# Reading antibody mutations against ribosomal protein uL13

The target is archaeal uL13, a protein of the large ribosomal subunit. Its binding site combines strand, helix and loop surfaces, mixing charged and hydrophobic side chains.

Target: MAEAAAALPAASAKVVDVSGLVLGRASSLIAQRLLAGEQIVVVNAEKCVVTGPRASVIAHYTAARARGSVRSGPHFPRYPDRIFRRTVRGMLPHLKTRGKEAYDRLEVFMGVPAEYQSTPREVLEIAKAPATLRTAITLGEVSQLLGARV

Starting antibody Fv: VH: QVHLVQSGSELKKPGASVKVSCKASGYTSTDLVIKWVRQAPGQGLEWMGWIHTGSGQPAYAQGFTGRFVFSLDTSVDTAFLEISSLKTEDTGIYYCATRDPSLKGGLPNSPSMLGVWGRGTLVTVSS VL: QSVLTQPPSASGTPGQSVNISCSGSSSNIGSKYVYWYQQLPGTAPKLLIYRDEHRPSGVPDRFSGSKSDTSASLAISGLRSEDEADYYCATYDNILQGSLFGGGTKLTVL

Modelled complex:
Amino acid sequence: MAEAAAALPAASAKVVDVSGLVLGRASSLIAQRLLAGEQIVVVNAEKCVVTGPRASVIAHYTAARARGSVRSGPHFPRYPDRIFRRTVRGMLPHLKTRGKEAYDRLEVFMGVPAEYQSTPREVLEIAKAPATLRTAITLGEVSQLLGARV
Amino acid sequence: QVHLVQSGSELKKPGASVKVSCKASGYTSTDLVIKWVRQAPGQGLEWMGWIHTGSGQPAYAQGFTGRFVFSLDTSVDTAFLEISSLKTEDTGIYYCATRDPSLKGGLPNSPSMLGVWGRGTLVTVSS
Amino acid sequence: QSVLTQPPSASGTPGQSVNISCSGSSSNIGSKYVYWYQQLPGTAPKLLIYRDEHRPSGVPDRFSGSKSDTSASLAISGLRSEDEADYYCATYDNILQGSLFGGGTKLTVL
């Protein structure tokens, strides 16, 4: 079947540097590209930013973690790469085959692993935090406030 | 098709040095990460670190930041592992490995993915 | 002790199925691809499973990989005597910022 053959030879993975990018905007763009068949490696996840007042941001993630702790099953993650990955999952139909396959095409890192140091990195210009941004907190900072060692 | 050809066995005394080579053949790209893995007798596998063939920059795993040096020949098709001030606990097999560019899903140099392995170089250090 | 925990040994008889576990954490297996390596006696390791569940060309479909939460499993169905080998899981850890191997599992086929 032509669709199966086309899906197998995904070209090279794209390395996306999310430093200074707004989490929601970057995740949305990445999710669409994953659904289109791209393989994406995200680097510098800890330097991705969440906009909004600090107290509001922390309340949001604290509530998300509390919900996970009352359910059997995986808890809401504390580490930046997992938070980013989970945010992308929330923008995919991950319970369906198409979404699961898209999600499997994503790999997320803190920092830049040595294996990707020489690979050209994309910057998603439209996801950059505005220069006028008054309040922002990095995923690294969110992670520390959730009790992770970053 | 990429092949990694490693140099032959070495027998050394403590305090000596050894230089193990790993020649990549069938490869025409400079964007390859050569990874080094140690296996002591009867033990498991240990990541030692890696070197980019394009940049020549090495990276060392924790515990390998001293007597161990990764380098490249100017021809860029041979990687080297040099161990100085050899100790008896350095006895083991030293593998080089890299990605297999023929694998589907082609993440460039994904960490922990070692699709192509050299056969290993036994280094024996005994007094 | 390895950060990735594997049983030191496993055994089975020809034709049976066996599972080899690899236990880690949210900073490694829980967020990163898992790889499995087979090392036949006296040989270099070879890649058996990549990206959690995919087989390189030439690896029989009786080998399968899976993971759930912070644990991975290698399943071998229709066990054969040539499967007697050491098996290693591997992944990346974001806290240690480096690659890891499991301690290895020696599979004996009785």

All structures and outcomes are computed, not measured, with each effect drawn from comparing predicted interfaces. Numbering is sequential along each chain. Binder residues are marked VH or VL; unmarked residues are the target's. Each variant is built from and compared with the reference, the best design so far.

## VH p.Asn109Ser and VH p.Pro111Arg

Problem: What would you expect these mutations to do to binding?

Solution: Probably weaken it greatly. In the reference's third heavy-chain loop (CDR-H3), VH Pro111 rests against Phe109 and Glu115, while VH Asn109 grazes Glu115 and Tyr116. The variant has no reliable pose, so its contacts cannot explain the loss.

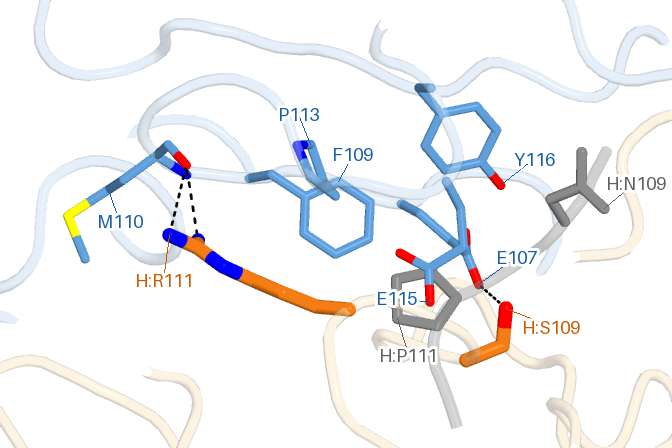
VH p.Pro111Arg and VH p.Asn109Ser near Phe109, Glu115 and Tyr116, with old side chains gray, new ones orange and target residues blue. Only one of the repeated predictions is pictured each time, with dashes for its possible hydrogen bonds; some don't hold up in repeat predictions, and the text doesn't count them.

## VH p.Pro111Ile and VL p.Ser31Pro

Problem: Does this pair make a weaker binder?

Solution: Yes, a far weaker one is predicted, with no dependable pose. Isoleucine frees a backbone that proline restrains, while the new proline constrains CDR-L1 where VL Ser31 meets Arg82. Either could distort a loop.

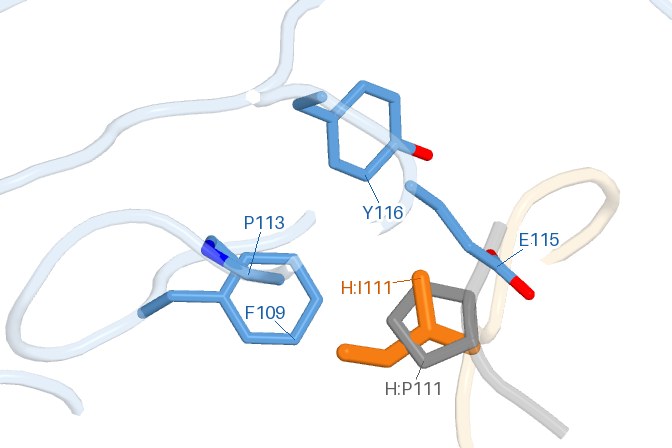
VH p.Pro111Ile beside Phe109 and Glu115.

## VH p.Pro108Ser and VH p.Pro111Tyr

Problem: Would these mutations be a gain or a loss for binding?

Solution: A large predicted loss. VH Pro108 normally lies against Ala13. Removing both prolines may loosen CDR-H3, though the variant cannot be placed confidently.

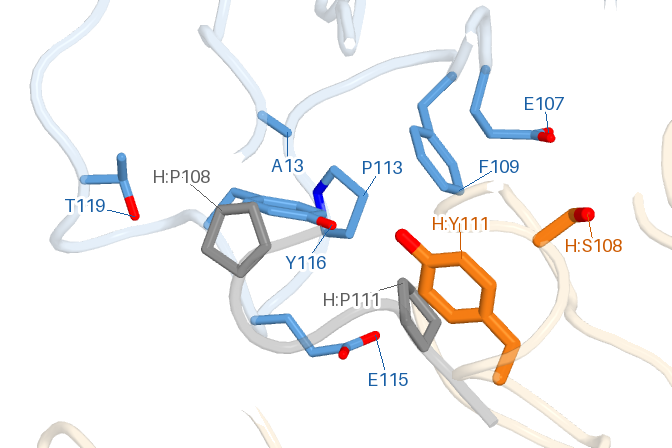
VH p.Pro111Tyr and VH p.Pro108Ser near Ala13, Phe109 and Glu115.

## VH p.Trp50His and VH p.Pro111Asn

Problem: In which direction, if any, does binding change?

Solution: Downward in the model. VH His50 keeps tryptophan's contacts with Ala114 and Glu115, but polar VH Asn111 loses Phe109, and VH Ser110 loses its hydrogen bond to Glu107. Reduced hydrophobic contact may contribute.

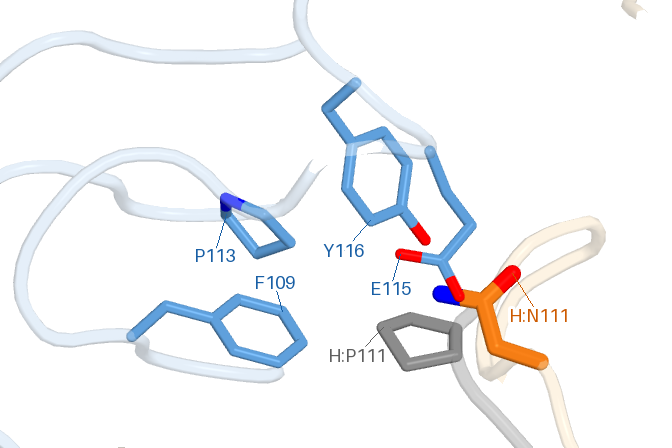
VH p.Pro111Asn near Phe109 and Glu115.

## VH p.His52Asn and VH p.Pro111Leu

Problem: How would you expect binding to respond?

Solution: It probably weakens. VH Asn52 still brushes Glu115 but no longer Ser118. VH Leu111 adds Pro113 to proline's contacts, yet the pose shifts and the VH Ser110 bond to Glu107 breaks. Greater reach need not mean better fit.

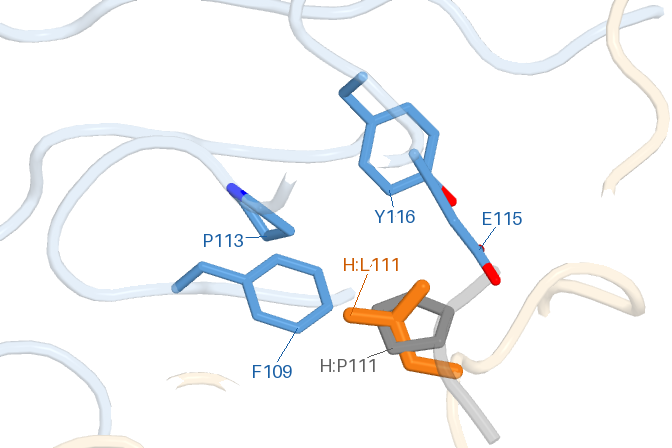
VH p.Pro111Leu among Phe109, Pro113 and Glu115.

## VH p.Pro111Tyr and VL p.Gly30Met

Problem: Is this variant a weaker binder?

Solution: Yes, much weaker by prediction. The VL Gly30 backbone hydrogen-bonds to Arg82 in the reference. Both replacements add bulk at contact points, but without a trustworthy pose, crowding remains a guess.

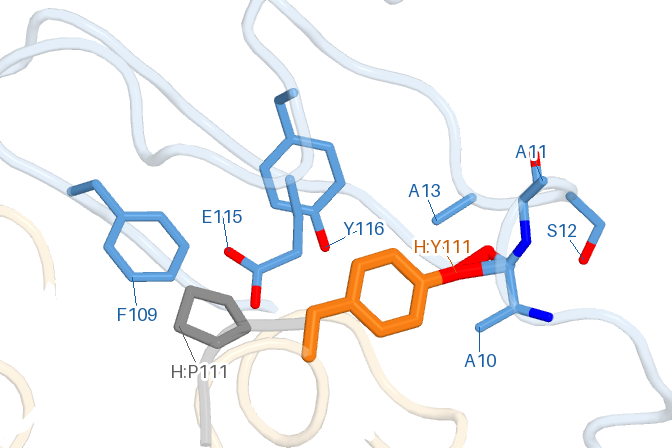
VH p.Pro111Tyr near Phe109, Glu115 and Tyr116.

## VL p.Tyr33Leu and VL p.Asp52Arg

Problem: Is this pair a gain or a loss?

Solution: A predicted loss. VL Leu33 still touches Glu107 and bonds to it through its own backbone, but lacks tyrosine's bond to the Asp104 backbone. VL Arg52 newly reaches Asp104. The pose shifts and VL Tyr92 leaves Pro113, possibly outweighing these additions.

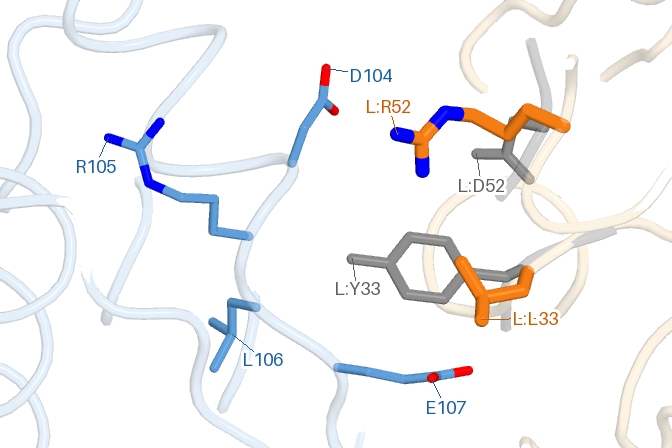
VL p.Tyr33Leu and VL p.Asp52Arg near Asp104 and Glu107.

## VH p.Lys104Met and VH p.Pro111Leu

Problem: Indicate the direction of any change in binding.

Solution: Downward, as modelled. VH Lys104 has no steady contact, and methionine only skims Ala10. VH Leu111 again reaches Pro113 in a shifted pose, while VL Tyr92 loses it, suggesting that one contact replaces another.

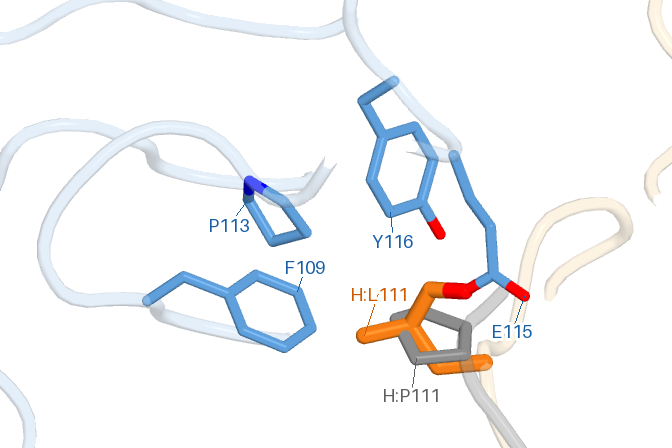
VH p.Pro111Leu beside Phe109, Pro113 and Glu115.

## VH p.Pro111Leu and VL p.Tyr92Phe

Problem: What do you expect these mutations to do?

Solution: Probably weaken binding sharply. Both original residues touch Phe109, and VL Tyr92 also covers Pro113. Altering both may upset this shared hydrophobic patch, but no credible pose emerges.

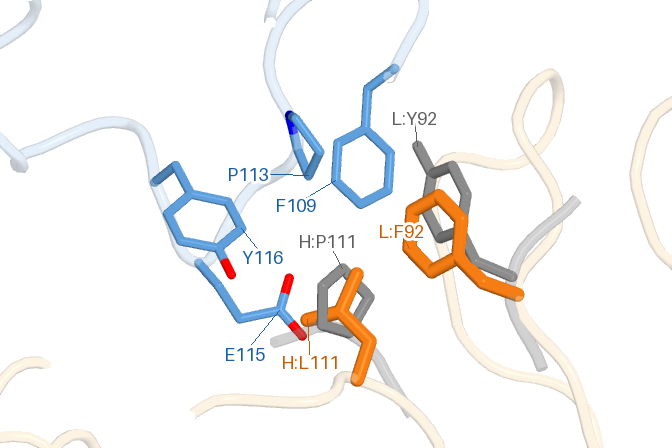
VH p.Pro111Leu and VL p.Tyr92Phe around Phe109 and Pro113.

## VH p.Ala59Ile and VH p.Asn109Asp

Problem: Does this pair weaken binding?

Solution: Yes, severely in the prediction, leaving the pose uncertain. Isoleucine adds bulk where VH Ala59 grazes Ala114, and VH Asp109 may be repelled by Glu115. Neither effect is isolated.

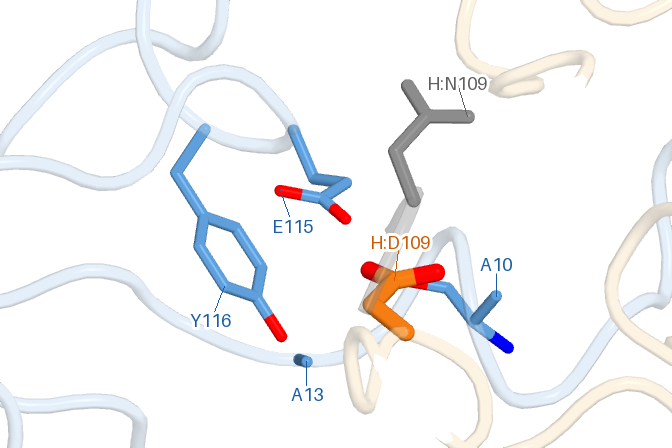
VH p.Asn109Asp near Glu115 and Tyr116.

## VH p.Val33Tyr and VL p.Tyr33Arg

Problem: Would binding gain or lose?

Solution: Neither; predicted binding is about the same. VH Tyr33 keeps valine's contact with Glu115 and adds a bond to its backbone. VL Arg33 salt-bridges Asp104 and bonds to the Asp104 and Leu106 backbones. Both VL position 33 and VH Ser110 lose Glu107, perhaps offsetting these gains.

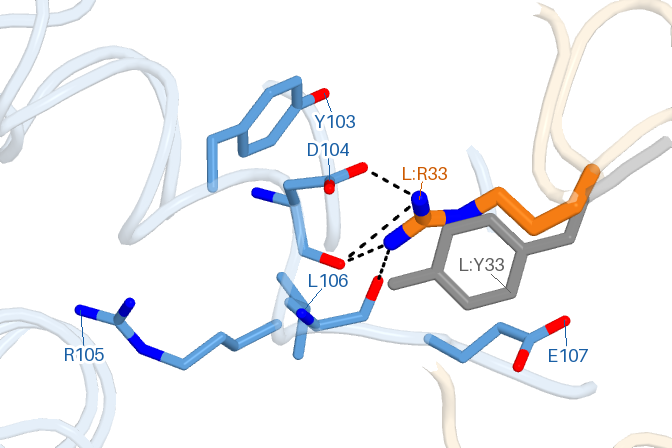
VL p.Tyr33Arg near Asp104, Leu106 and Glu107.

## VH p.Asn109Arg and VL p.Arg51His

Problem: Which way, if either, does binding move?

Solution: Downward, by prediction. VH Arg109 lies against Tyr116 and bonds to Thr119 and the Glu115 backbone. However, VL His51 forfeits arginine's salt bridge with Asp104. As the pose shifts, VH Ser110 loses Glu107 and VH Pro111 loses Glu115; these losses apparently dominate.

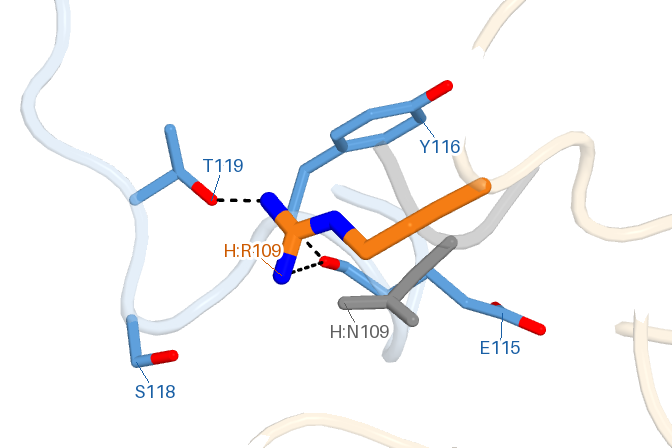
VH p.Asn109Arg near Glu115, Tyr116 and Thr119.

## VH p.Asp31Asn and VH p.Pro111Ile

Problem: What effect on binding would you expect?

Solution: Probably a weakening. VH Asn31 loses a faint contact with Thr119, and VH Ile111 keeps Phe109 but trades Glu115 for Glu107. Glu107 gains a salt bridge with VL Lys32 and loses its bond to VH Ser110, seemingly insufficient compensation.

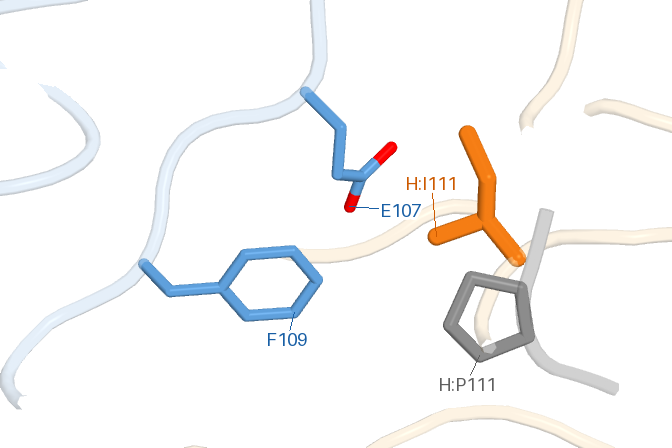
VH p.Pro111Ile near Glu107 and Phe109, with the old binder laid onto the new pose.

## VH p.Lys104Asp and VH p.Leu107Thr

Problem: Do these mutations make a weaker binder?

Solution: No, a stronger one is predicted, and it becomes the reference. Neither residue at VH position 104 contacts the target steadily. VH Leu107 only skims Ala13, Gln39, Val41, Glu107 and Tyr116, whereas the smaller threonine settles against Ala13. The pose shifts, bringing VL Ser26 against Arg82 and VL Lys32 against Glu107, although VH Ser110 loses its Glu107 bond. Better seating may explain the gain, but neither mutation is tested alone.

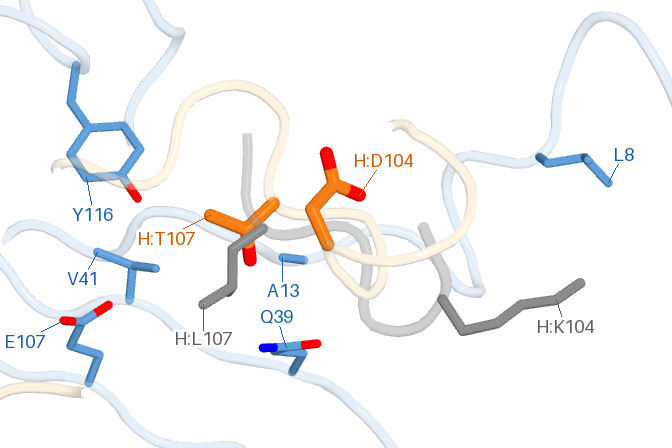
VH p.Leu107Thr and VH p.Lys104Asp near Ala13, Val41, Glu107 and Tyr116.

## VH p.Pro111Lys and VL p.Tyr92Trp

Problem: Would this pair be a gain or a loss?

Solution: A large predicted loss. VH Pro111 now touches Tyr116 as well as Phe109 and Glu115. A flexible, charged lysine and a larger ring at VL position 92 may fit poorly around Phe109, though no reliable pose confirms this.

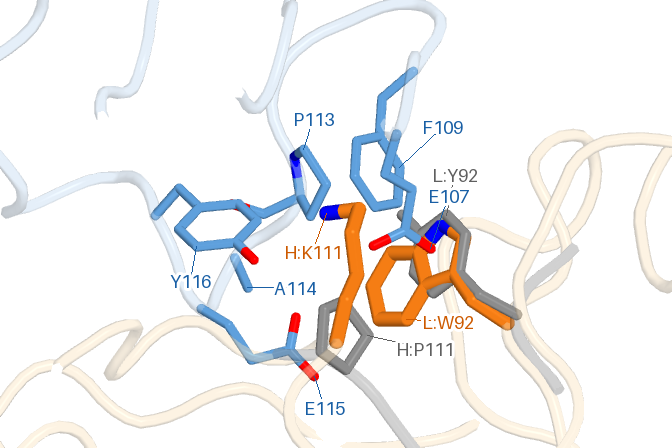
VH p.Pro111Lys and VL p.Tyr92Trp near Phe109 and Pro113, with the variant laid onto the earlier design's pose.

## VL p.Tyr33Phe and VL p.Asn94Thr

Problem: Indicate any change in binding.

Solution: Upward: predicted binding improves, and both mutations are kept. VL Phe33 stays against Asp104 and Glu107, without tyrosine's bonds to the Asp104 and Leu106 backbones. VL Thr94 still touches Asp81 and Met110 and gains a bond to Asp81, while losing Phe109 and the Met110 backbone bond.

Elsewhere, VH Thr107 gains bonds to Glu107 and Tyr116, and VH Pro108 regains Ala13. VL Ser26 loses Arg82, VL Ser31 its Asp81 bond, and VL Lys32 its Glu107 contact. The benefit may come from a better-seated CDR-H3, but cannot be assigned to either mutation.

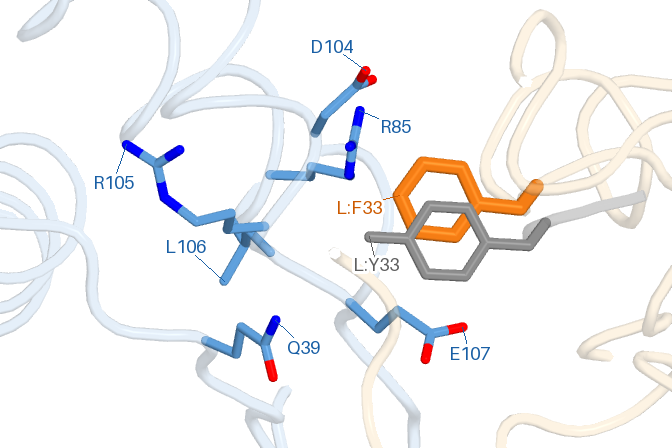
VL p.Tyr33Phe near Asp104, Leu106 and Glu107.

## The resulting design

The best design carries VH p.Lys104Asp, VH p.Leu107Thr, VL p.Tyr33Phe and VL p.Asn94Thr. Its predicted binding exceeds the starting design's, with moderate confidence in the interface.

Final sequence: VH: QVHLVQSGSELKKPGASVKVSCKASGYTSTDLVIKWVRQAPGQGLEWMGWIHTGSGQPAYAQGFTGRFVFSLDTSVDTAFLEISSLKTEDTGIYYCATRDPSLDGGTPNSPSMLGVWGRGTLVTVSS VL: QSVLTQPPSASGTPGQSVNISCSGSSSNIGSKFVYWYQQLPGTAPKLLIYRDEHRPSGVPDRFSGSKSDTSASLAISGLRSEDEADYYCATYDTILQGSLFGGGTKLTVL

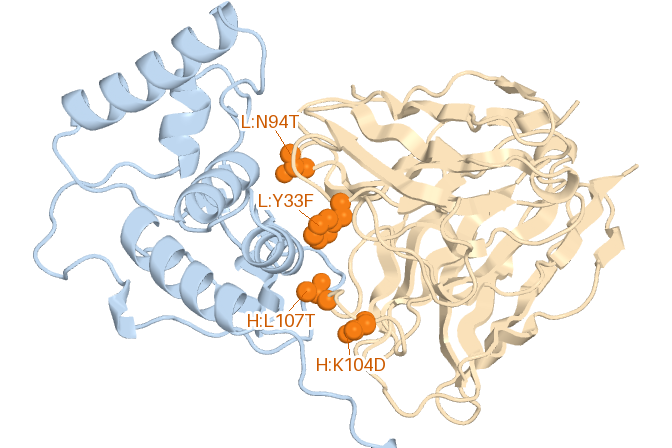
The final complex, with target pale blue, binder pale orange and changed side chains as orange spheres.

## What this target wants

The predictions favor rings around Phe109, supplied by VH Pro111 and VL Tyr92, with VH Trp50 against Ala114. They favor opposite charges nearby: VH Lys35 for Glu115, VL Lys32 for Asp81, VL Arg51 for Asp104 and VL Asp69 for Arg82. Small hydroxyl side chains suit VH positions 107 and 110, facing Glu107, and VL position 94, facing Asp81. VL position 33 accommodates phenylalanine, and its hydroxyl appears dispensable.

Above all, the predictions argue against replacing VH Pro111: every such variant fares worse, although each carries a second mutation. More tentatively, they disfavor acid at VH position 109 and trading the Asp104 salt bridge for contacts elsewhere.